User: I'm looking at an antibody Fv, a VH paired with a VL, modelled against the UPF0122 protein SAS1170 from Staphylococcus aureus. Residues are numbered sequentially along each chain.
Target sequence: MGQNDLVKTLRMNYLFDFYQSLLTNKQRNYLELFYLEDYSLSEIADTFNVSRQAVYDNIRRTGDLVEDYEKKLELYQKFEQRREIYDEMKQHLSNPEQIQRYIQQLEDLE
Starting design: VH: EVQLVESGGNLVQPGGSLRLSCEVSGFTFSRYLMSWVRQAPGQGLEWLSIILPGGQSAYAESVKDRFTISRPDSKNTLYLQMNSLRAEDTGTYFCARVSIPGSVYMDVWGQGTTVTVSS VL: DIQMTQSPSSLSASVGDRVTITCQASQDVSDNLNWYQQKPGKAPKLLIYGASTLQTGVSSKFSGSGSGTHFTLTISSLQPEDIATYYCQQGYTSRASFGGGTKVEIK
How does it sit before anything is changed?

Reply: Mostly on target helices, with one edge on a loop. In VH, Thr28 and Arg31 of CDR-H1 face the acidic stretch: Thr28 hydrogen-bonds to target Asp87, and Arg31 forms a salt bridge with target Glu80 while lying against Arg83, a like charge. Leu52 and Gln56 of CDR-H2 pack on target Leu6, Leu52 also reaching Leu10. From CDR-H3, Ile100 covers target Val7 and Leu10, and Val104 also meets Val7. In VL, CDR-L3 supplies Tyr92, which packs on and hydrogen-bonds to target Lys8, and Ser94, which bonds to target Asp5 through both backbone and side chain and rests on Val7. The structures and the effects we discuss are all computed from models of the interface; none has been measured.

User: Take a triple mutant: VH threonine 28 to histidine, VH glycine 102 to tyrosine and VL serine 94 to leucine. What happens?

Reply: Thr28 and Ser94 hold the bonds to target Asp87 and Asp5 just described, while Gly102, in CDR-H3, only comes near target Arg11. Together the mutations are predicted to impair binding severely, so the starting design remains the best design so far. The model finds no reliable placement for the mutant, so there are no new contacts to read. Leucine cannot replace the serine side chain's hydrogen bond, a possible factor, but three changes at once leave the blame unassigned.

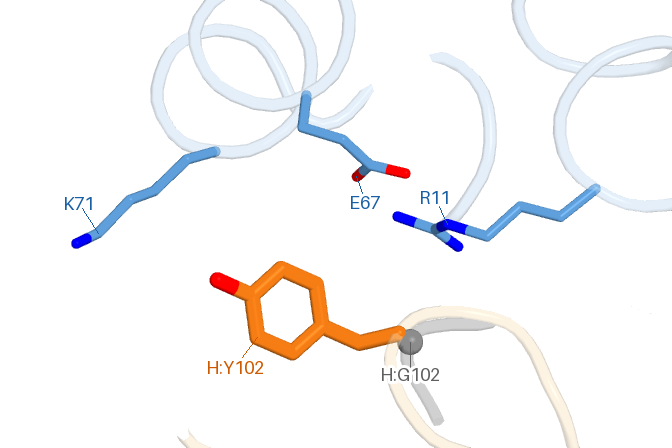
VH glycine 102 to tyrosine, laid onto the earlier design's pose, near target Arg11, Glu67 and Lys71; the old residue is gray, the new side chain orange and the target residues blue. Only one of the repeated predictions is pictured each time, with dashes for its possible hydrogen bonds; the text counts only contacts that most of the models share.

User: What about VH leucine 33 to proline with VL tyrosine 92 to arginine and VL serine 94 to arginine?

Reply: Leu33, in CDR-H1, makes only slight contact with target Val7 and Leu10. Tyr92 sits on Lys8, and Ser94 is bonded to Asp5. The predicted effect is strongly negative, and the best design so far is unchanged. Again the model gives no dependable interface. Arginine 92 would bring positive charge towards target Lys8, which may hurt, though the mutations cannot be separated here.

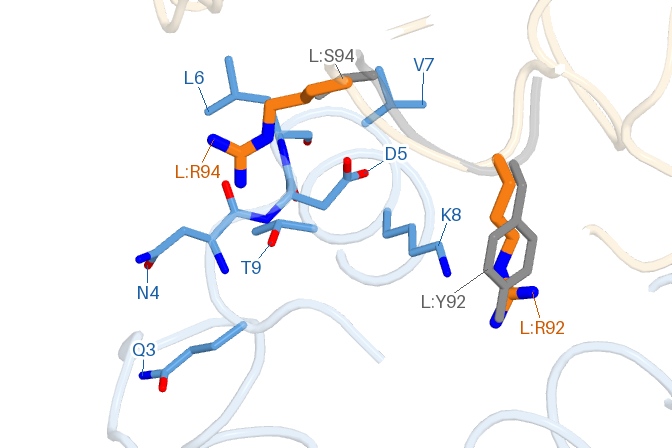
VL serine 94 to arginine and VL tyrosine 92 to arginine, laid onto the earlier design's pose, near target Asp5, Val7 and Lys8.

User: And VH threonine 28 to asparagine, VH glycine 102 to tryptophan and VL serine 94 to glutamate?

Reply: These are the positions of the first mutant: Thr28 bonded to target Asp87, Gly102 close to Arg11, Ser94 bonded to Asp5 and resting on Val7. This combination is computed to be highly unfavorable, and it is not carried forward. No trustworthy pose emerges. Glutamate 94 would place a negative charge near target Asp5, a plausible source of repulsion, but the other two mutations could contribute.

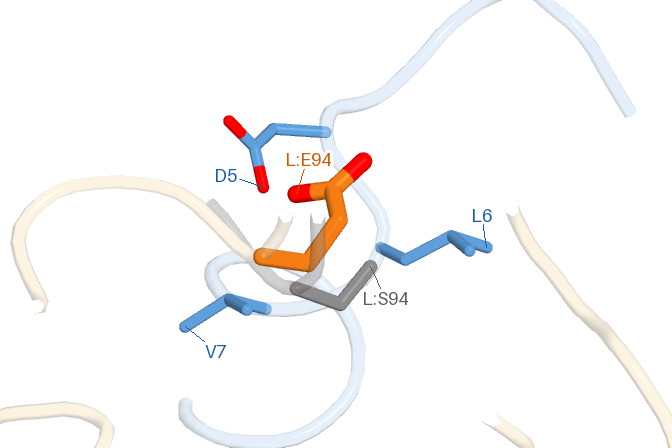
VL serine 94 to glutamate, with target Asp5, Leu6 and Val7.

User: Try one change alone, then: VL serine 94 to isoleucine.

Reply: Only the CDR-L3 contact with target Asp5 and Val7 is at stake now. On its own, this mutation is predicted to impair binding by a wide margin, so the serine stays. The model no longer settles on an interface. Isoleucine is bulkier and its side chain cannot hydrogen-bond, so the likely reading is that its greasy surface does not make up for the lost polar contact with Asp5.

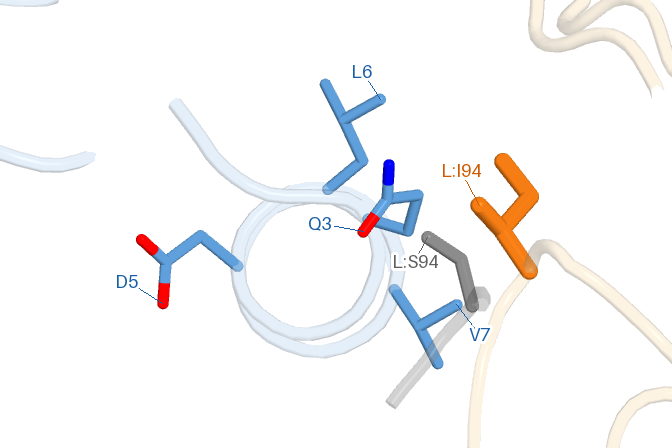
VL serine 94 to isoleucine, with target Asp5, Leu6 and Val7.

User: Two residues earlier in the same loop, how about VL tyrosine 92 to tryptophan?

Reply: Tyr92 both packs on target Lys8 and hydrogen-bonds to it. The predicted effect is essentially neutral, and the best design so far keeps its tyrosine. Tryptophan still packs on Lys8, and the hydrogen bond now comes from the binder's backbone. Another large aromatic ring probably serves much the same purpose here.

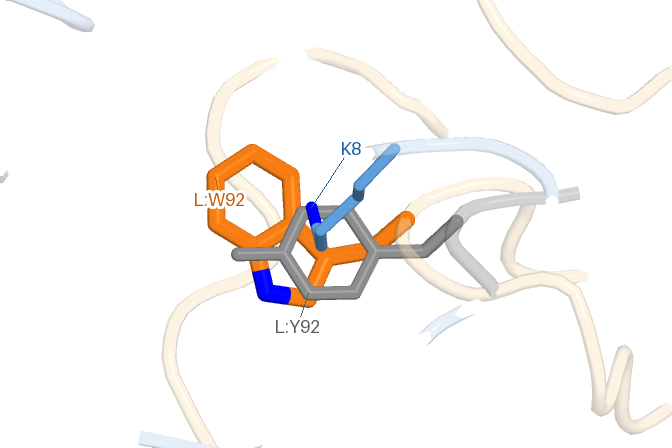
VL tyrosine 92 to tryptophan, with target Lys8.

User: Now three VH mutations together: arginine 31 to asparagine, glycine 102 to valine and valine 104 to threonine.

Reply: Arg31 has its salt bridge with target Glu80 but also crowds the like-charged Arg83. Gly102 does little beyond approaching Arg11, and Val104 packs on Val7. This mutant is predicted to improve binding clearly, and it becomes the best design so far. Asn31 hydrogen-bonds to target Arg83 and packs on it, Val102 packs on Gln77, and Thr104 keeps only a light touch on Val7. Elsewhere, VH Arg97 gains a salt bridge with target Glu84, and Ile100 packs on Tyr76. Val102 adds a side chain where glycine has none, which may help, but the gain belongs to the set.

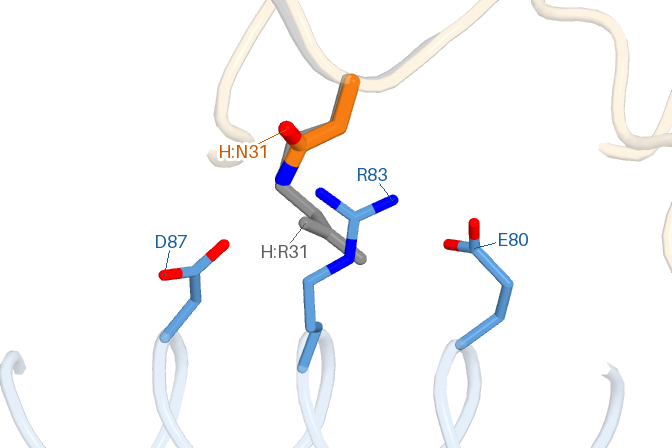
VH arginine 31 to asparagine, with target Glu80, Arg83 and Asp87.

User: In that new design, what if VH asparagine 31 goes back, asparagine 31 to arginine?

Reply: Asn31 currently hydrogen-bonds to target Arg83 and packs on it. Reversing it makes almost no predicted difference, so the asparagine version is retained. Arg31 forms salt bridges with target Glu80 and Asp87 while sitting close to Arg83. Attraction and repulsion may roughly offset each other. This also suggests that position 31 is not the main source of the previous gain, leaving 102, 104 or the two together as likelier contributors.

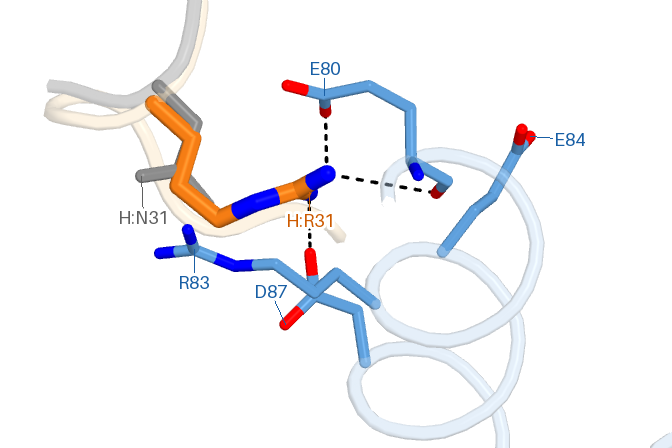
VH asparagine 31 to arginine, with target Glu80, Arg83, Glu84 and Asp87.

User: Back to the light chain: VL tyrosine 92 to asparagine?

Reply: Tyr92 still packs on target Lys8 and hydrogen-bonds to it. The mutation is computed to be neither favorable nor unfavorable to any real degree, and the tyrosine remains. Asn92 has only a faint contact with Lys8, as its smaller side chain would suggest. The contacts do not explain why so little is lost; perhaps this spot contributes less than it appears to.

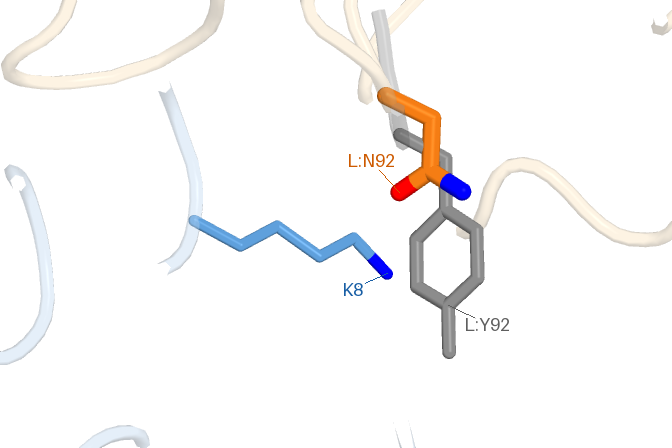
VL tyrosine 92 to asparagine, with target Lys8.

User: What about VH glutamine 56 to leucine, VH arginine 97 to lysine and VL serine 94 to valine?

Reply: Gln56 packs on target Leu6, Arg97 holds the salt bridge with Glu84, and Ser94 has its bonds to Asp5. The combined effect is predicted to be heavily negative, and none of the three is kept. The mutant has no well-defined interface in the model. Lysine preserves the positive charge at 97, whereas valine removes the hydrogen-bonding side chain at 94. That makes 94 a reasonable suspect, not a proven one.

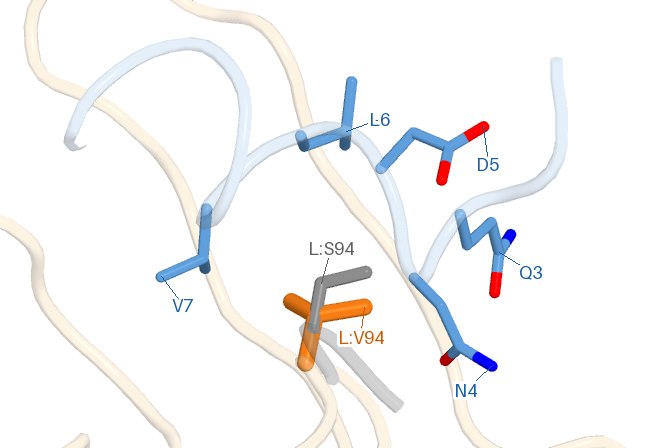
VL serine 94 to valine, with target Asp5, Leu6 and Val7.

User: And VH glycine 26 to glutamate?

Reply: Gly26, at the start of CDR-H1, lies beside target Gln91 with very little contact. Predicted binding stays about level, so the best design so far does not change. Glu26 has no firmer hold on Gln91, and VH Asn31 loses its hydrogen bond to target Arg83. A longer charged side chain seems to find no useful partner here.

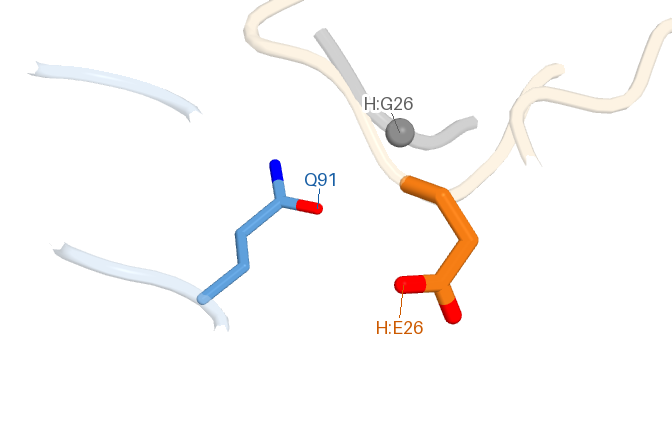
VH glycine 26 to glutamate, with target Gln91.

User: How does VH isoleucine 100 to leucine fare?

Reply: Ile100 is in the middle of CDR-H3, packing on target Leu10 and Tyr76, with a backbone hydrogen bond to Arg11. Swapping it has no appreciable predicted effect, and isoleucine stays. Leu100 keeps the backbone bond and packs on Leu10 and Arg11, but no longer on Tyr76. Meanwhile, the VL Ser94 side chain gains hydrogen bonds to the backbone of target Leu6 and Val7. The two side chains are similar in size and equally nonpolar, which probably explains the tie.

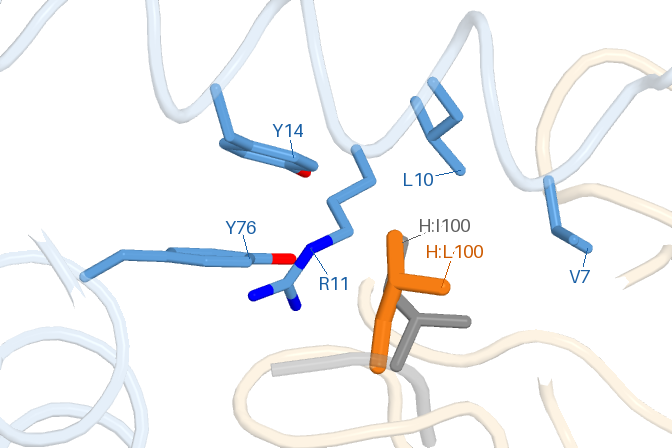
VH isoleucine 100 to leucine, with target Val7, Leu10, Arg11, Tyr14 and Tyr76.

User: VL serine 94 to proline, by itself?

Reply: Ser94 is still bonded to target Asp5 through backbone and side chain, and still packs on Val7. Proline here is predicted to impair binding greatly, so it is set aside. The model cannot place the mutant with confidence. Proline has no side-chain hydrogen-bonding group and also stiffens the backbone, and either could upset this contact.

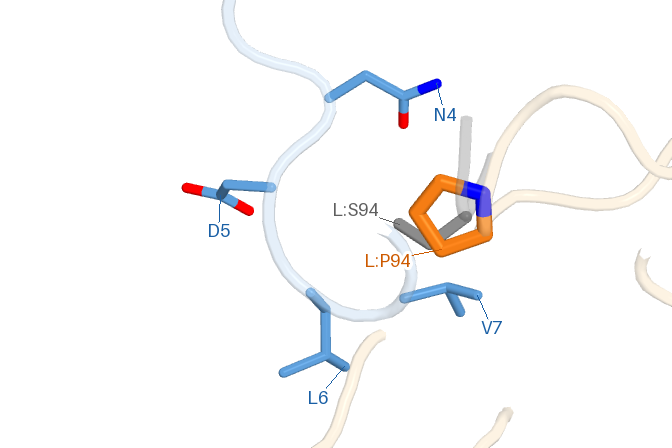
VL serine 94 to proline, with target Asp5, Leu6 and Val7.

User: Then VH leucine 52 to valine, VL tyrosine 49 to phenylalanine and VL serine 94 to arginine?

Reply: Leu52 packs on target Leu6 and Leu10, Tyr49 is a framework residue with no lasting target contact, and Ser94 holds Asp5. The set is computed to be very unfavorable, and the best design so far stands. No convincing pose remains to show what each new residue does. Arginine is far larger than serine, a possible cause, but this mutant alone cannot separate it from the other two.

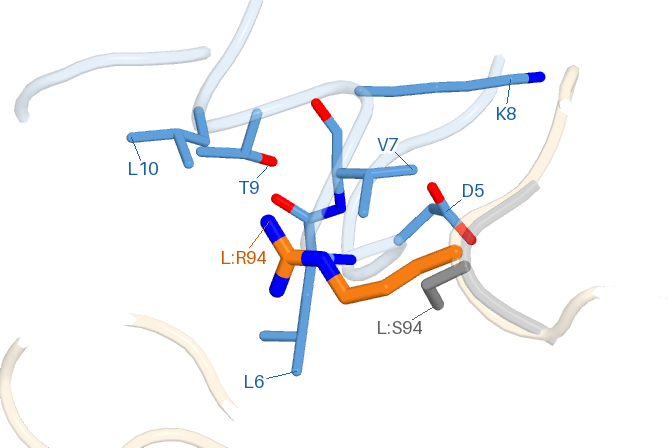
VL serine 94 to arginine, laid onto the earlier design's pose, near target Asp5, Val7 and Lys8.

User: So what does VL serine 94 to arginine do without the others?

Reply: It puts just the Asp5 and Val7 contacts of Ser94 to the test. The predicted effect is again strongly negative, and serine is kept. The interface is once more unresolved. The single mutation is therefore enough to cause a large predicted loss. Arginine's charge is opposite to that of target Asp5, yet that does not rescue it; its bulk is the likelier problem.

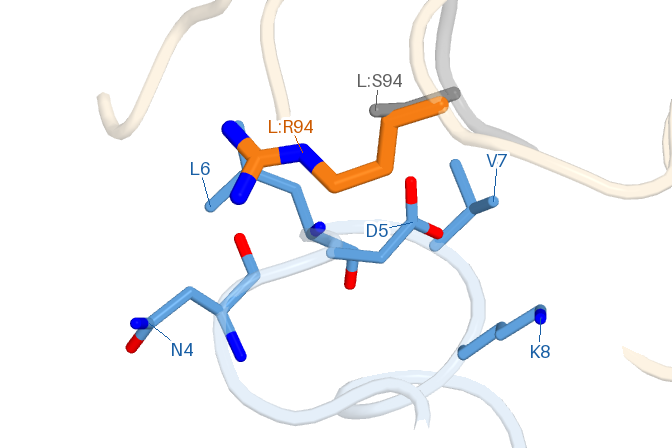
VL serine 94 to arginine alone, laid onto the earlier design's pose, near target Asp5, Val7 and Lys8.

User: In CDR-H3, what about VH proline 101 to alanine?

Reply: Pro101 packs on target Tyr76, Gln77 and Glu80, and its backbone hydrogen-bonds to Arg11. Alanine is predicted to improve binding by a clear step, and this mutant becomes the best design so far. Ala101 keeps every one of those contacts. The additions are nearby: VH Ser99 hydrogen-bonds to target Glu80, and Ile100 packs on Tyr14. Alanine lacks proline's rigid ring, so the loop may have more freedom to settle, though that is an inference.

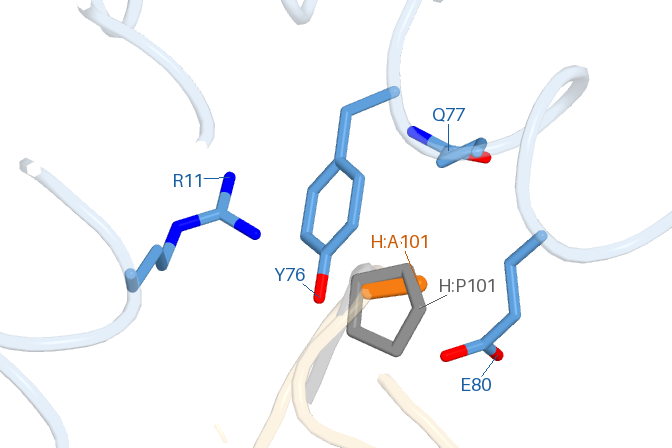
VH proline 101 to alanine, with target Arg11, Tyr76, Gln77 and Glu80.

User: With alanine 101 in place, does VH asparagine 31 to arginine behave differently?

Reply: Asn31 now has only a loose contact with target Arg83. The predicted effect is still close to nil, so asparagine stays. Arg31 regains a salt bridge with target Glu80 and packs on Arg83, but Ser99 loses its hydrogen bond to Glu80, and Ile100 its packing on Tyr76. The new charge pairing seems to be bought with contacts elsewhere.

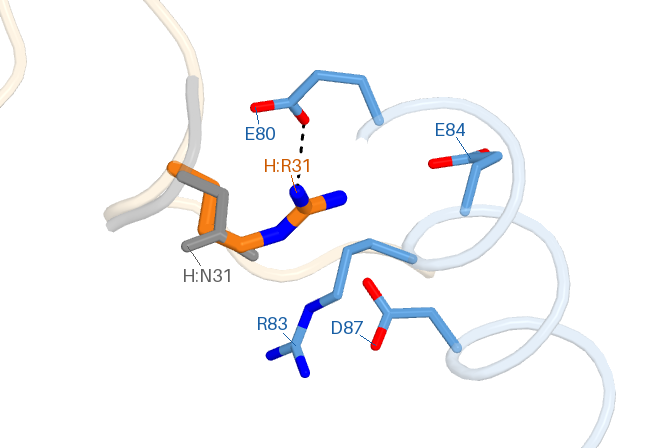
VH asparagine 31 to arginine, with target Glu80, Arg83, Glu84 and Asp87.

User: Which design comes out on top, and what does it teach about this target?

Reply: The best overall is the alanine 101 mutant, which also carries Asn31, Val102 and Thr104 in VH. It is predicted to bind far better than the starting design.
Final design: VH: EVQLVESGGNLVQPGGSLRLSCEVSGFTFSNYLMSWVRQAPGQGLEWLSIILPGGQSAYAESVKDRFTISRPDSKNTLYLQMNSLRAEDTGTYFCARVSIAVSTYMDVWGQGTTVTVSS VL: DIQMTQSPSSLSASVGDRVTITCQASQDVSDNLNWYQQKPGKAPKLLIYGASTLQTGVSSKFSGSGSGTHFTLTISSLQPEDIATYYCQQGYTSRASFGGGTKVEIK

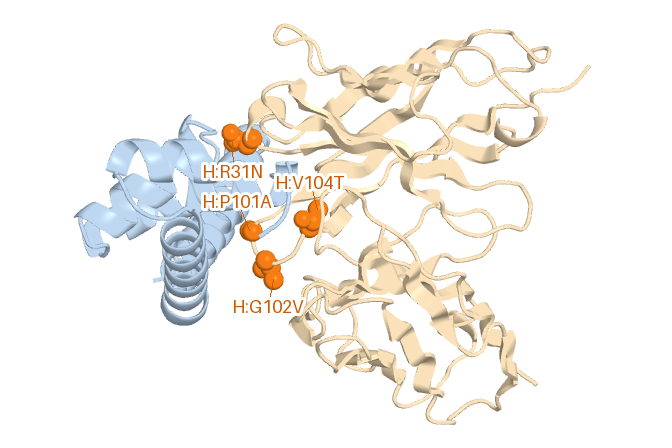
The whole final complex, with the target pale blue, the binder pale orange and the side chains that differ from the start shown as orange spheres.

User: So what does this target want from a binder?

Reply: The predictions favor a small, polar residue at VL 94, where serine meets target Asp5 and Val7. Isoleucine, proline and arginine each fail there alone, and leucine, valine and glutamate fail in combinations, so bulk, or the loss of a hydrogen-bonding side chain, is best avoided.

The centre of CDR-H3 should be nonpolar. At VH 100, isoleucine or leucine suits the patch around target Leu10, and at 101 alanine is preferred to proline. Valine 102 and threonine 104 belong to an improved set, but their separate shares are unknown. Tyrosine and tryptophan at 102 appear only alongside changes at VL 94, so they remain unjudged.

Around the acidic helix residues, VH Arg97 pairs with target Glu84, Ser99 with Glu80 and Thr28 with Asp87. These look worth keeping, though no mutation tests any of them alone. Position 31 accepts asparagine or arginine, so extra positive charge there brings no clear gain beside target Arg83. VL 92 is also forgiving: tyrosine, tryptophan and asparagine come out about equal, while arginine is untested by itself. VH Leu52 and Gln56 cover target Leu6, but their replacements, too, are tried only in mixed company.